Target, a thioesterase superfamily protein from Gammaproteobacteria: MKYYSRRVIKPEDLNPGQSLFGGRLLSWLDEEAGIFAACQMGSHQLVTRQIRDITFHRPGRQGEVIEFGLALTHTGRTAVTVRCEVRNKQSLAVLATVEAMVFVNLDANGRPSPHKLAPGRRANRVSTPDRKPGL

Starting antibody Fv, numbered sequentially along each chain: VH: DVQLQESGPSLVKPSQTLSLTCSVTGDSIDDDYWSWIRKFPGNRLEYMGYVNDDGDTFYNPSLKSRISITRDTSKNQYYLDLNSVTTEDTATYYCANFDEDYWGQGTLVTVSA VL: DIVLTQSPATLSVTPGNSVSLSCRASQSISFLLHWYQQKSHESPRLLIKAAKTLESGIPSRFSGSGSGTDFTLSINSVETEDFGMYFCQQSIIAPYTFGGGTKLEIK

In silico complex, binder last:
Amino acid sequence: MKYYSRRVIKPEDLNPGQSLFGGRLLSWLDEEAGIFAACQMGSHQLVTRQIRDITFHRPGRQGEVIEFGLALTHTGRTAVTVRCEVRNKQSLAVLATVEAMVFVNLDANGRPSPHKLAPGRRANRVSTPDRKPGL
Amino acid sequence: DVQLQESGPSLVKPSQTLSLTCSVTGDSIDDDYWSWIRKFPGNRLEYMGYVNDDGDTFYNPSLKSRISITRDTSKNQYYLDLNSVTTEDTATYYCANFDEDYWGQGTLVTVSA
Amino acid sequence: DIVLTQSPATLSVTPGNSVSLSCRASQSISFLLHWYQQKSHESPRLLIKAAKTLESGIPSRFSGSGSGTDFTLSINSVETEDFGMYFCQQSIIAPYTFGGGTKLEIK
């Protein structure tokens, strides 16, 4: 599993209890996993179909740097499934996990469309994603 | 196609510094987390620490005052220095990347007079 | 630090029989427990990640279960190549910690 992007937890990201708001973290997860899925499928348009088994293991605190670990776990004809792990960059403490985020590739009319990544296999052109932000 | 290979002395005297090199081929060490682990003669494994993509380090608190992990991205190598060794530091030392599940072959280091 | 306690320390089995290996954590680690095999003169090999996910290339006779503090590695119909050491490892926080290992040996 590779860790692709980083965020600093800022005051505007906190709930009243002074920890990272769960809804904020979920929005970041959907964005980061969606970008990853789009890159893997070669997709210009996709939709999140399902988020399964998100667990919040520990709170995030203001000033922590967190990073998003992403990996493909399944490839279907029009969809991919991504496993996610969020951790503190320094302590490696895991804040959250998602067992499955399912993204569906869409055509120009918004209908499910085959992606270029072969089912159950890595695409020949996507063997190693860029480790820096932006892919 | 990624390989990690440990190198260094197999014998170190007590009170000296144990110094090991991990050479990485097939991937760049300027990204990700690069760790050292050791296995004692009784099959006990101990995580020693890491150096990461920013050059930040983490050290196991049990080793904090004695351990240093550094890197040289131009050589694609990272290093372990363990100061003031005793016979209890006799172990097989591994370099590893836990995120990608890469492990070196391991190198046995014996500390004896 | 999170202590992982493996049992039994040694497990003698006749090939073809099934076995279960236990790993118990000193505090909840959710599903963030991993199983390694180490054969003589080899580096550790990841078998199962996140309690239950079988790694690519690992035979389907291996399976993992559990969450929180109690975890099990199961081997159905042990084969001769399965003999060796098995370690559990947690990844919920650094320092990563390992169990003391279970030696699987021929009866």
């Amino acid at each position: 599993m590779k860790y692709y992007s980083r965020r600093v937890i800022k005051p505007e990201d906190l709930n009243p209890g002074q920890s990272l708001f769960g809804g904020r973290l979920l929005s970041w997860l959907d964005e980061e996993a969606g970008i990853f899925a789009a890159c893997q499928m070669g997709s210009h348009q996709l939709v999140t179909r399902q988020i399964r088994d998100i667990t919040f293991h520990r709170p995030g605190r203001q000033g922590e740097v967190i990073e998003f670990g992403l990996a493909l776990t399944h490839t279907g004809r029009t969809a991919v499934t991504v496993r996610c792990e969020v951790r503190n960059k320094q302590s490696l403490a895991v804040l959250a996990t998602v067992e499955a985020m399912v993204f569906v590739n869409l055509d120009a009319n918004g209908r499910p469309s085959p992606h270029k990544l072969a089912p159950g296999r890595r695409a020949n052109r996507v063997s190693t994603p860029d480790r820096k932000p932006g892919l | 196609d990624v390989q990690l290979q440990e190198s260094g002395p197999s014998l170190v005297k007590p009170s000296q510094t144990l110094s090991l090199t991990c050479s990485v081929t097939g991937d760049s060490i300027d990204d990700d987390y690069w760790s050292w682990i050791r296995k004692f003669p009784g099959n006990r494994l101990e995580y020693m620490g890491y150096v990461n993509d920013d050059g930040d380090t983490f050290y196991n608190p049990s080793l904090k005052s004695r351990i240093s992990i550094t890197r040289d991205t131009s050589k694609n190598q990272y290093y372990l220095d363990l100061n003031s060794v005793t016979t209890e530091d006799t172990a097989t030392y591994y370099c590893a990347n836990f995120d990608e599940d890469y492990w070196g072959q391991g190198t046995l280091v014996t500390v004896s007079a | 630090d999170i202590v992982l306690t493996q049992s039994p320390a040694t497990l003698s089995v006749t090939p073809g029989n099934s076995v279960s290996l236990s790993c118990r954590a000193s505090q909840s680690i959710s599903f963030l427990l991993h199983w390694y095999q180490q054969k003589s003169h080899e580096s550790p090999r990841l078998l199962i990640k996140a309690a239950k996910t079988l790694e690519s290339g690992i035979p389907s006779r291996f399976s993992g279960s559990g969450s929180g503090t109690d975890f099990t590695l199961s081997i159905n119909s042990v084969e001769t190549e399965d003999f060796g050491m098995y370690f559990c490892q947690q990844s919920i926080i650094a320092p990563y910690t390992f169990g003391g290992g279970t030696k699987l040996e021929i009866k």

All structures and outcomes here are model predictions; none was measured.

## Trial 1

The edits were heavy-chain Y33K and light-chain I92F/I93T. Y33 had contacted target E67, R87, K89 and L92, I92 had a backbone hydrogen bond to target V94, and I93 lay against target A93.

Predicted binding favored the variant over the start, so it became the parent. K33 formed a salt bridge with E67, despite the like charge of R87 nearby. F92 added packing against target H57 and V94, and T93 stayed on A93. The pose shifted, setting light-chain F31 on target R83, E85 and T97. Charge pairing and aromatic packing may both have helped.

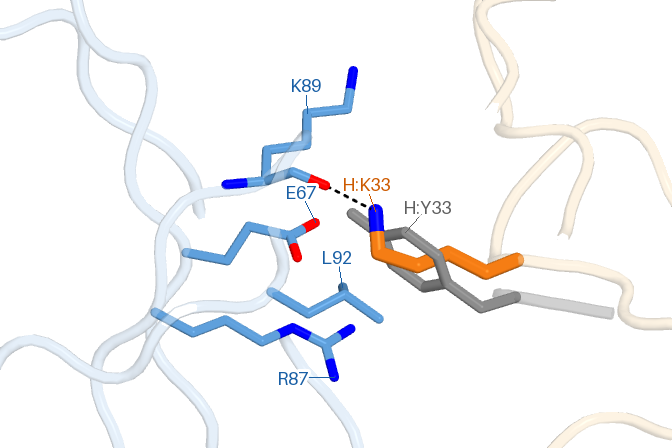
Heavy-chain Y33K near target E67, R87, K89 and L92, with the old side chain gray, the new orange and the target blue. Each close-up shows one of several predicted models, with close polar atoms joined by dashes; the discussion ignores those that don't recur across predictions.

## Trial 2

Heavy-chain D99P was combined with light-chain Y96L. D99 had a salt bridge to target R87, a backbone hydrogen bond to M1 and contact with Y3. Y96 hydrogen-bonded to R87 and rested on target L92.

The modelled complex was far less stable, and the parent stayed. P99 only grazed M1, while L96 kept just L92. Proline lacks both charge and a backbone NH, and leucine has no hydroxyl, so losing these polar links probably hurt.

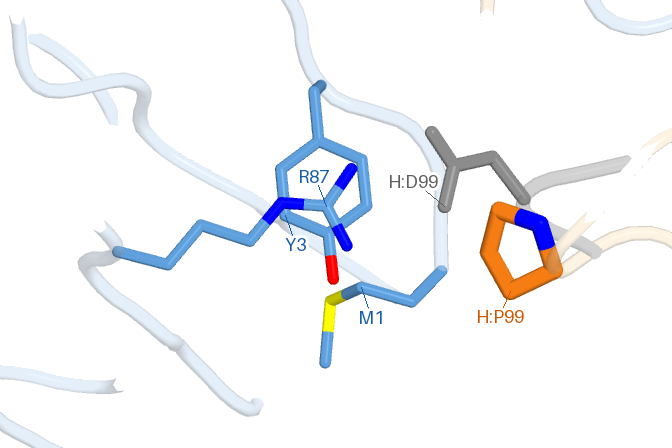
Heavy-chain D99P beside target M1, Y3 and R87.

## Trial 3

Heavy-chain F58Q came with light-chain S30L/T93N. F58 had brushed target Q90, S30 had skimmed target H57 and T97, and T93 sat against target A93.

All told, the variant was predicted to bind far more weakly and was dropped. Q58 remained marginal, L30 reached H57, and N93 hydrogen-bonded to target R58. The pose moved and light-chain F31 lost target R83, E85 and E99, which perhaps outweighed the new contacts.

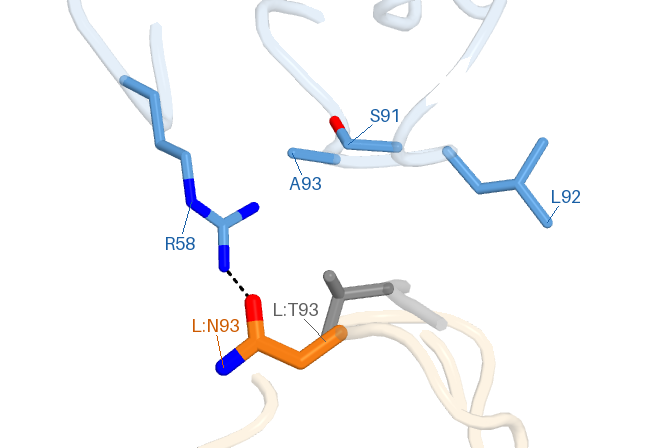
Light-chain T93N near target R58, S91, L92 and A93.

## Trial 4

This trial made heavy-chain D53I/D54I and light-chain F92W. Both aspartates had salt bridges to target K89, and F92 lay against target H57 and V94.

The computed outcome was a large loss against the parent, which remained. The variant could not be placed reliably. Isoleucine cannot balance a lysine's charge and tryptophan may have been too bulky, but neither explanation was tested alone.

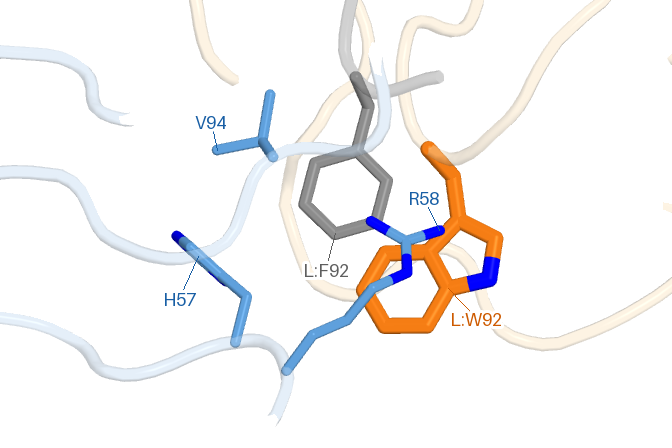
Light-chain F92W by target H57, R58 and V94.

## Trial 5

Heavy-chain D31V accompanied light-chain L32A. D31 had no lasting target contact, whereas L32 nestled against target E85 and V94.

Binding dropped sharply in the model, and both edits were discarded. V31 made no steady contact either, and A32 scarcely reached E85. Alanine probably left a gap, and light-chain K52 ended up near the like-charged target R83.

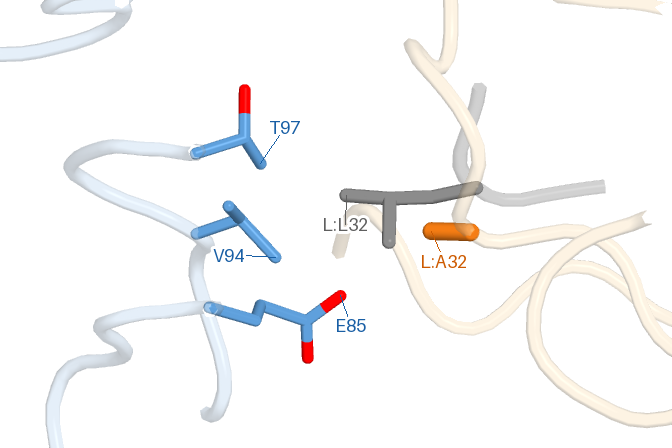
Light-chain L32A opposite target E85, V94 and T97.

## Trial 6

Light-chain L32F alone replaced the leucine lying against target E85 and V94.

Introducing it greatly decreased predicted affinity, so leucine stayed. No trustworthy pose emerged. Taken with the alanine variant, this suggested a space suited to a medium-sized aliphatic side chain and too tight for a rigid ring.

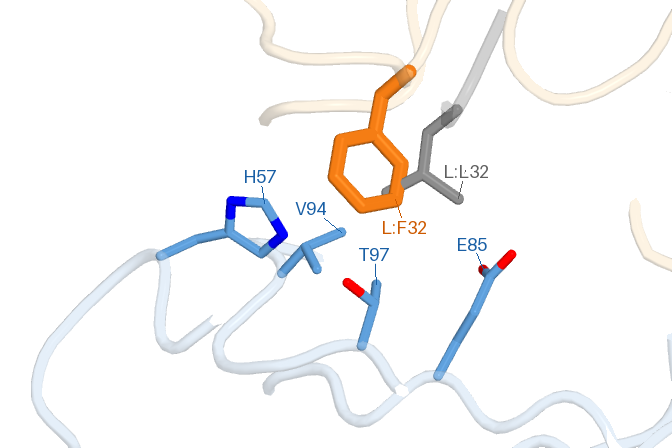
Light-chain L32F among target H57, E85, V94 and T97.

## Trial 7

Light-chain L32A/T93I changed the leucine touching target E85 and V94 and the threonine touching target A93.

In predicted binding, the parent held a large advantage and was kept. The pose shifted, I93 met target R58, and A32 again hardly touched E85. As in trial 5, heavy-chain D99 lost its bond to target M1 and light-chain T53 its bond to target R83, implicating the shared L32A.

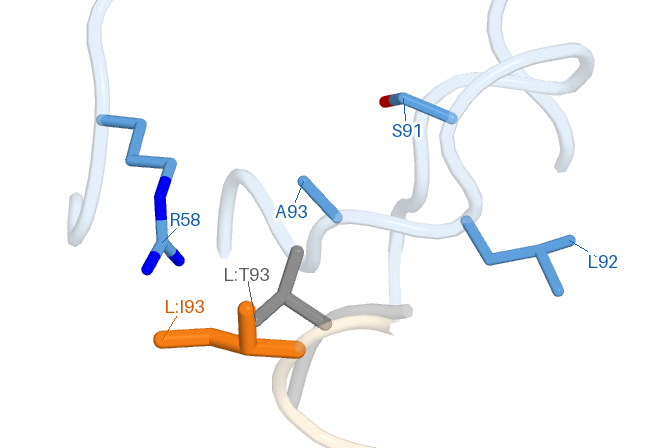
Light-chain T93I near target R58, S91, L92 and A93.

## Trial 8

Heavy-chain Y50D was joined by light-chain F31Y/F92E. Y50 had bonded to the target's Q90 backbone and leaned on L92. F31 covered target R83, E85, T97, V98 and E99, and F92 covered H57 and V94.

Following these edits, the computed complex was much less stable, and the parent stood. The binding pose was uncertain. Putting carboxylates against nonpolar L92 and V94 was plausibly costly, while the effect of F31Y could not be separated.

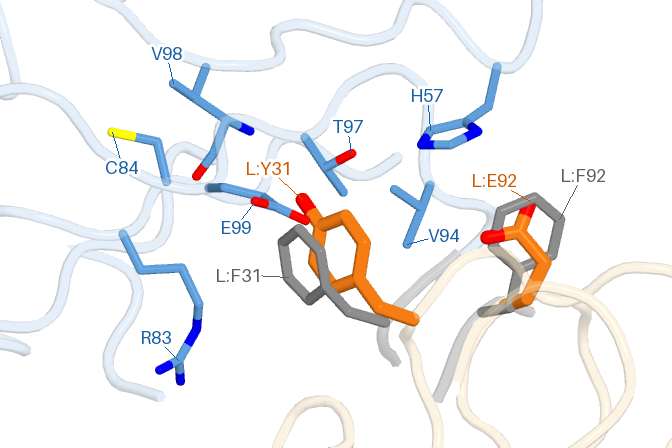
Light-chain F31Y/F92E, laid onto the parent's pose, with target H57, R83, C84, V94, T97, V98 and E99.

## Trial 9

The edits were heavy-chain Y50H and light-chain S30W/S56D. Y50 had engaged target Q90 and L92, S30 had only grazed target H57 and T97, and S56 had no steady partner.

The variant was expected to bind more weakly and was set aside. W30 met target T55 and H57, and D56 stayed unengaged. H50 kept L92 but lost the Q90 backbone bond, perhaps because histidine is shorter than tyrosine.

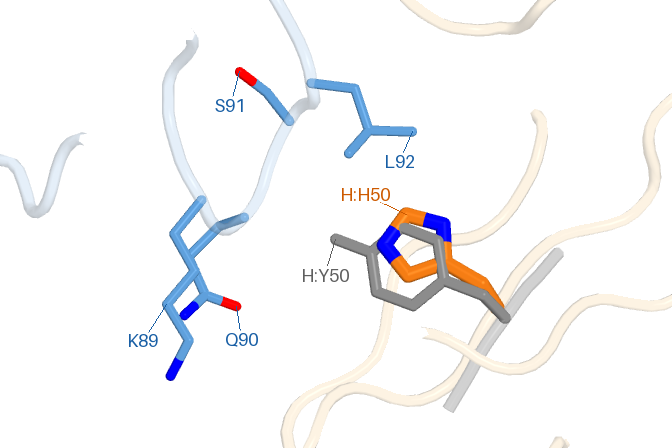
Heavy-chain Y50H near target K89, Q90, S91 and L92.

## Trial 10

Heavy-chain D32G/F58Y changed an aspartate without steady target contact and a phenylalanine just brushing target Q90.

The predicted result was a gain in binding, making this the new parent. G32 made no steady contact, Y58 still only brushed Q90, and light-chain Y96 lost its hydrogen bond to target R87. These contacts did not explain the gain.

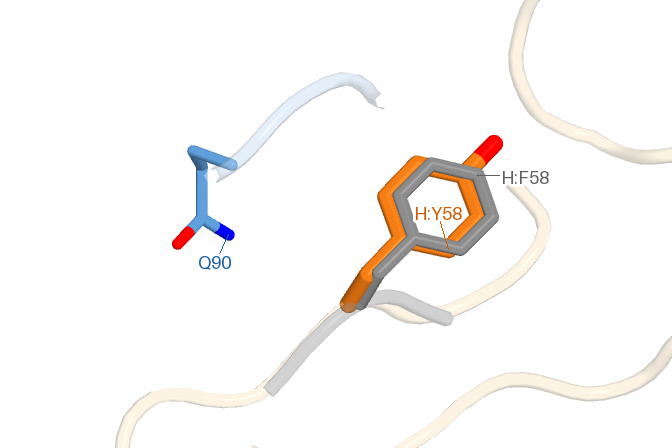
Heavy-chain F58Y beside target Q90.

## Trial 11

Light-chain A94G removed a methyl group from a residue that touched target L92 and shared a backbone hydrogen bond with target S91.

Modelled binding rose, and the edit was carried forward. G94 kept the S91 bond but gave up L92. With no contact added, the reason was unclear, though glycine may have let the loop adopt a less strained backbone.

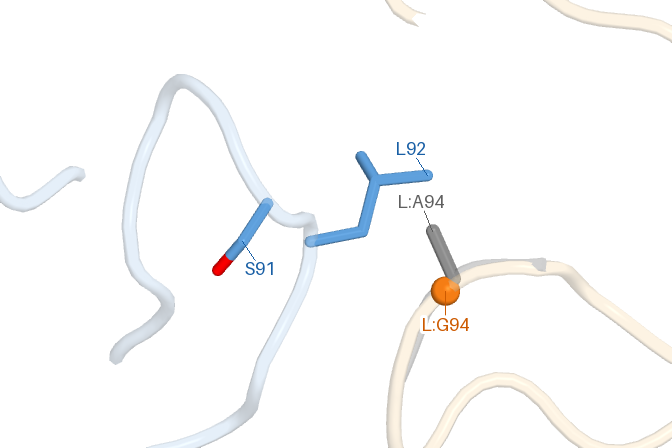
Light-chain A94G next to target S91 and L92.

## Trial 12

In heavy-chain T57V/D99E, T57 had bonded through its backbone to target Q90, and D99 had held target M1, Y3 and R87.

These edits lowered predicted affinity and were not kept. V57 lost steady contact. E99 met target K2 and the Y3 backbone but lacked the R87 salt bridge, suggesting that side-chain length mattered as well as charge.

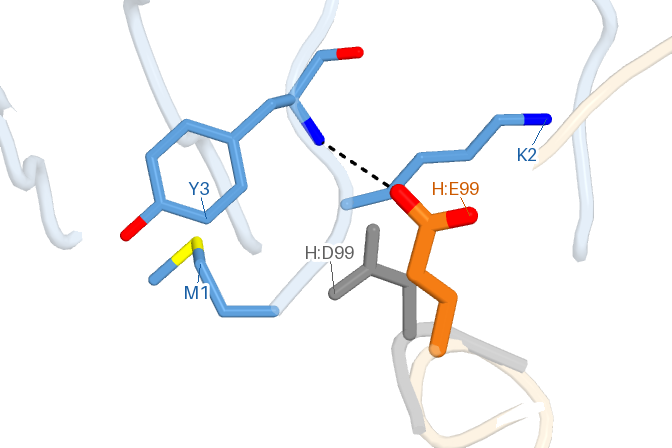
Heavy-chain D99E near target M1, K2 and Y3, with the parent laid onto the new pose.

## Trial 13

Heavy-chain E100F replaced a glutamate that formed a salt bridge with target K2.

The prediction strongly favored the parent, which was retained. F100 found no steady partner, the pose shifted, and heavy-chain K33 lost contact with target R87 and K89. The salt bridge had probably helped hold the binder's orientation.

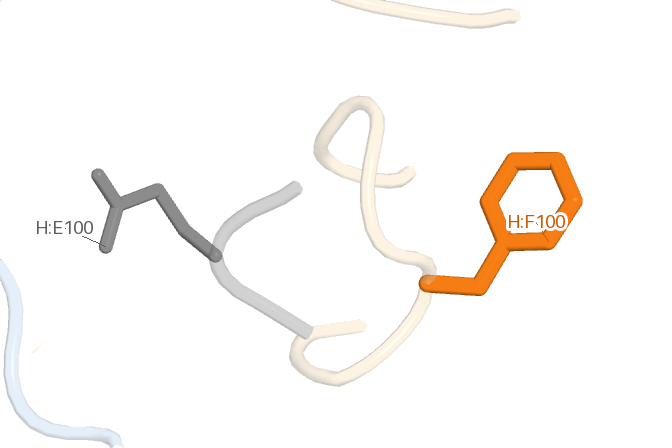
Heavy-chain E100F, with the parent laid onto the new pose and no target residue near enough to draw.

## Trial 14

Heavy-chain N52D was combined with light-chain F92I/G94A, both reversions to the start. N52 had grazed target K89, F92 had rested on target H57 and R58, and G94 had bonded to the target's S91 backbone.

The modelled complex was less stable, leaving the parent in place. D52 gained a salt bridge to K89, but heavy-chain D53 lost its own. I92 kept only its backbone bond to target V94, and A94 regained target L92. Losing the ring and the glycine probably both contributed.

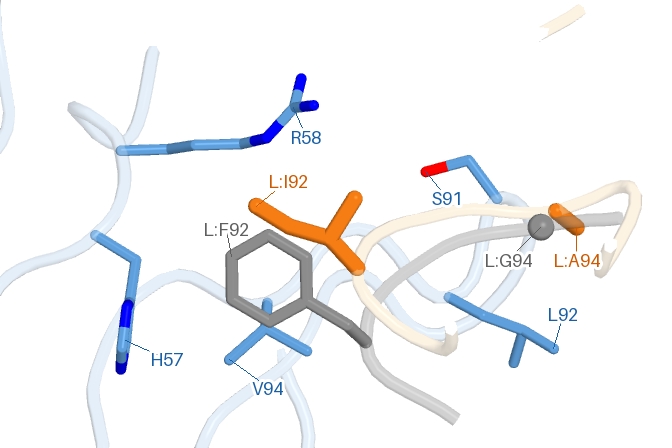
Light-chain F92I/G94A near target H57, R58, S91, L92 and V94.

## What the target wants

The best design came from trial 11, with heavy-chain D32G/Y33K/F58Y and light-chain I92F/I93T/A94G, and was predicted to bind far better than the start.

Final sequence: VH: DVQLQESGPSLVKPSQTLSLTCSVTGDSIDDGKWSWIRKFPGNRLEYMGYVNDDGDTYYNPSLKSRISITRDTSKNQYYLDLNSVTTEDTATYYCANFDEDYWGQGTLVTVSA VL: DIVLTQSPATLSVTPGNSVSLSCRASQSISFLLHWYQQKSHESPRLLIKAAKTLESGIPSRFSGSGSGTDFTLSINSVETEDFGMYFCQQSFTGPYTFGGGTKLEIK

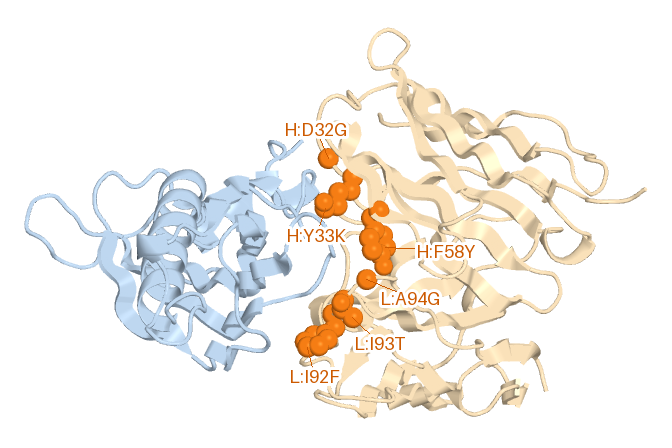
The final complex, with the target pale blue, the binder pale orange and side chains differing from the start as orange spheres.

On the heavy chain, the predictions favored matched charges: D53 and D54 for target K89, D99 for R87, E100 for K2, and K33 for E67. Y50 suited the target's 89–92 loop, reaching its backbone while covering L92.

On the light chain, they favored close packing: F31 across the target's strands, L32 against E85 and V94, and F92 against H57 and R58. Backbone bonds from light-chain 92 and 94 held target V94 and S91, with glycine preferred to alanine at 94.

The predictions argued against resizing light-chain L32, removing those heavy-chain acids, or replacing the rings at heavy-chain 50 and light-chain 92 with acids. Only light-chain L32F and A94G and heavy-chain E100F were tested singly, so the other preferences are less certain.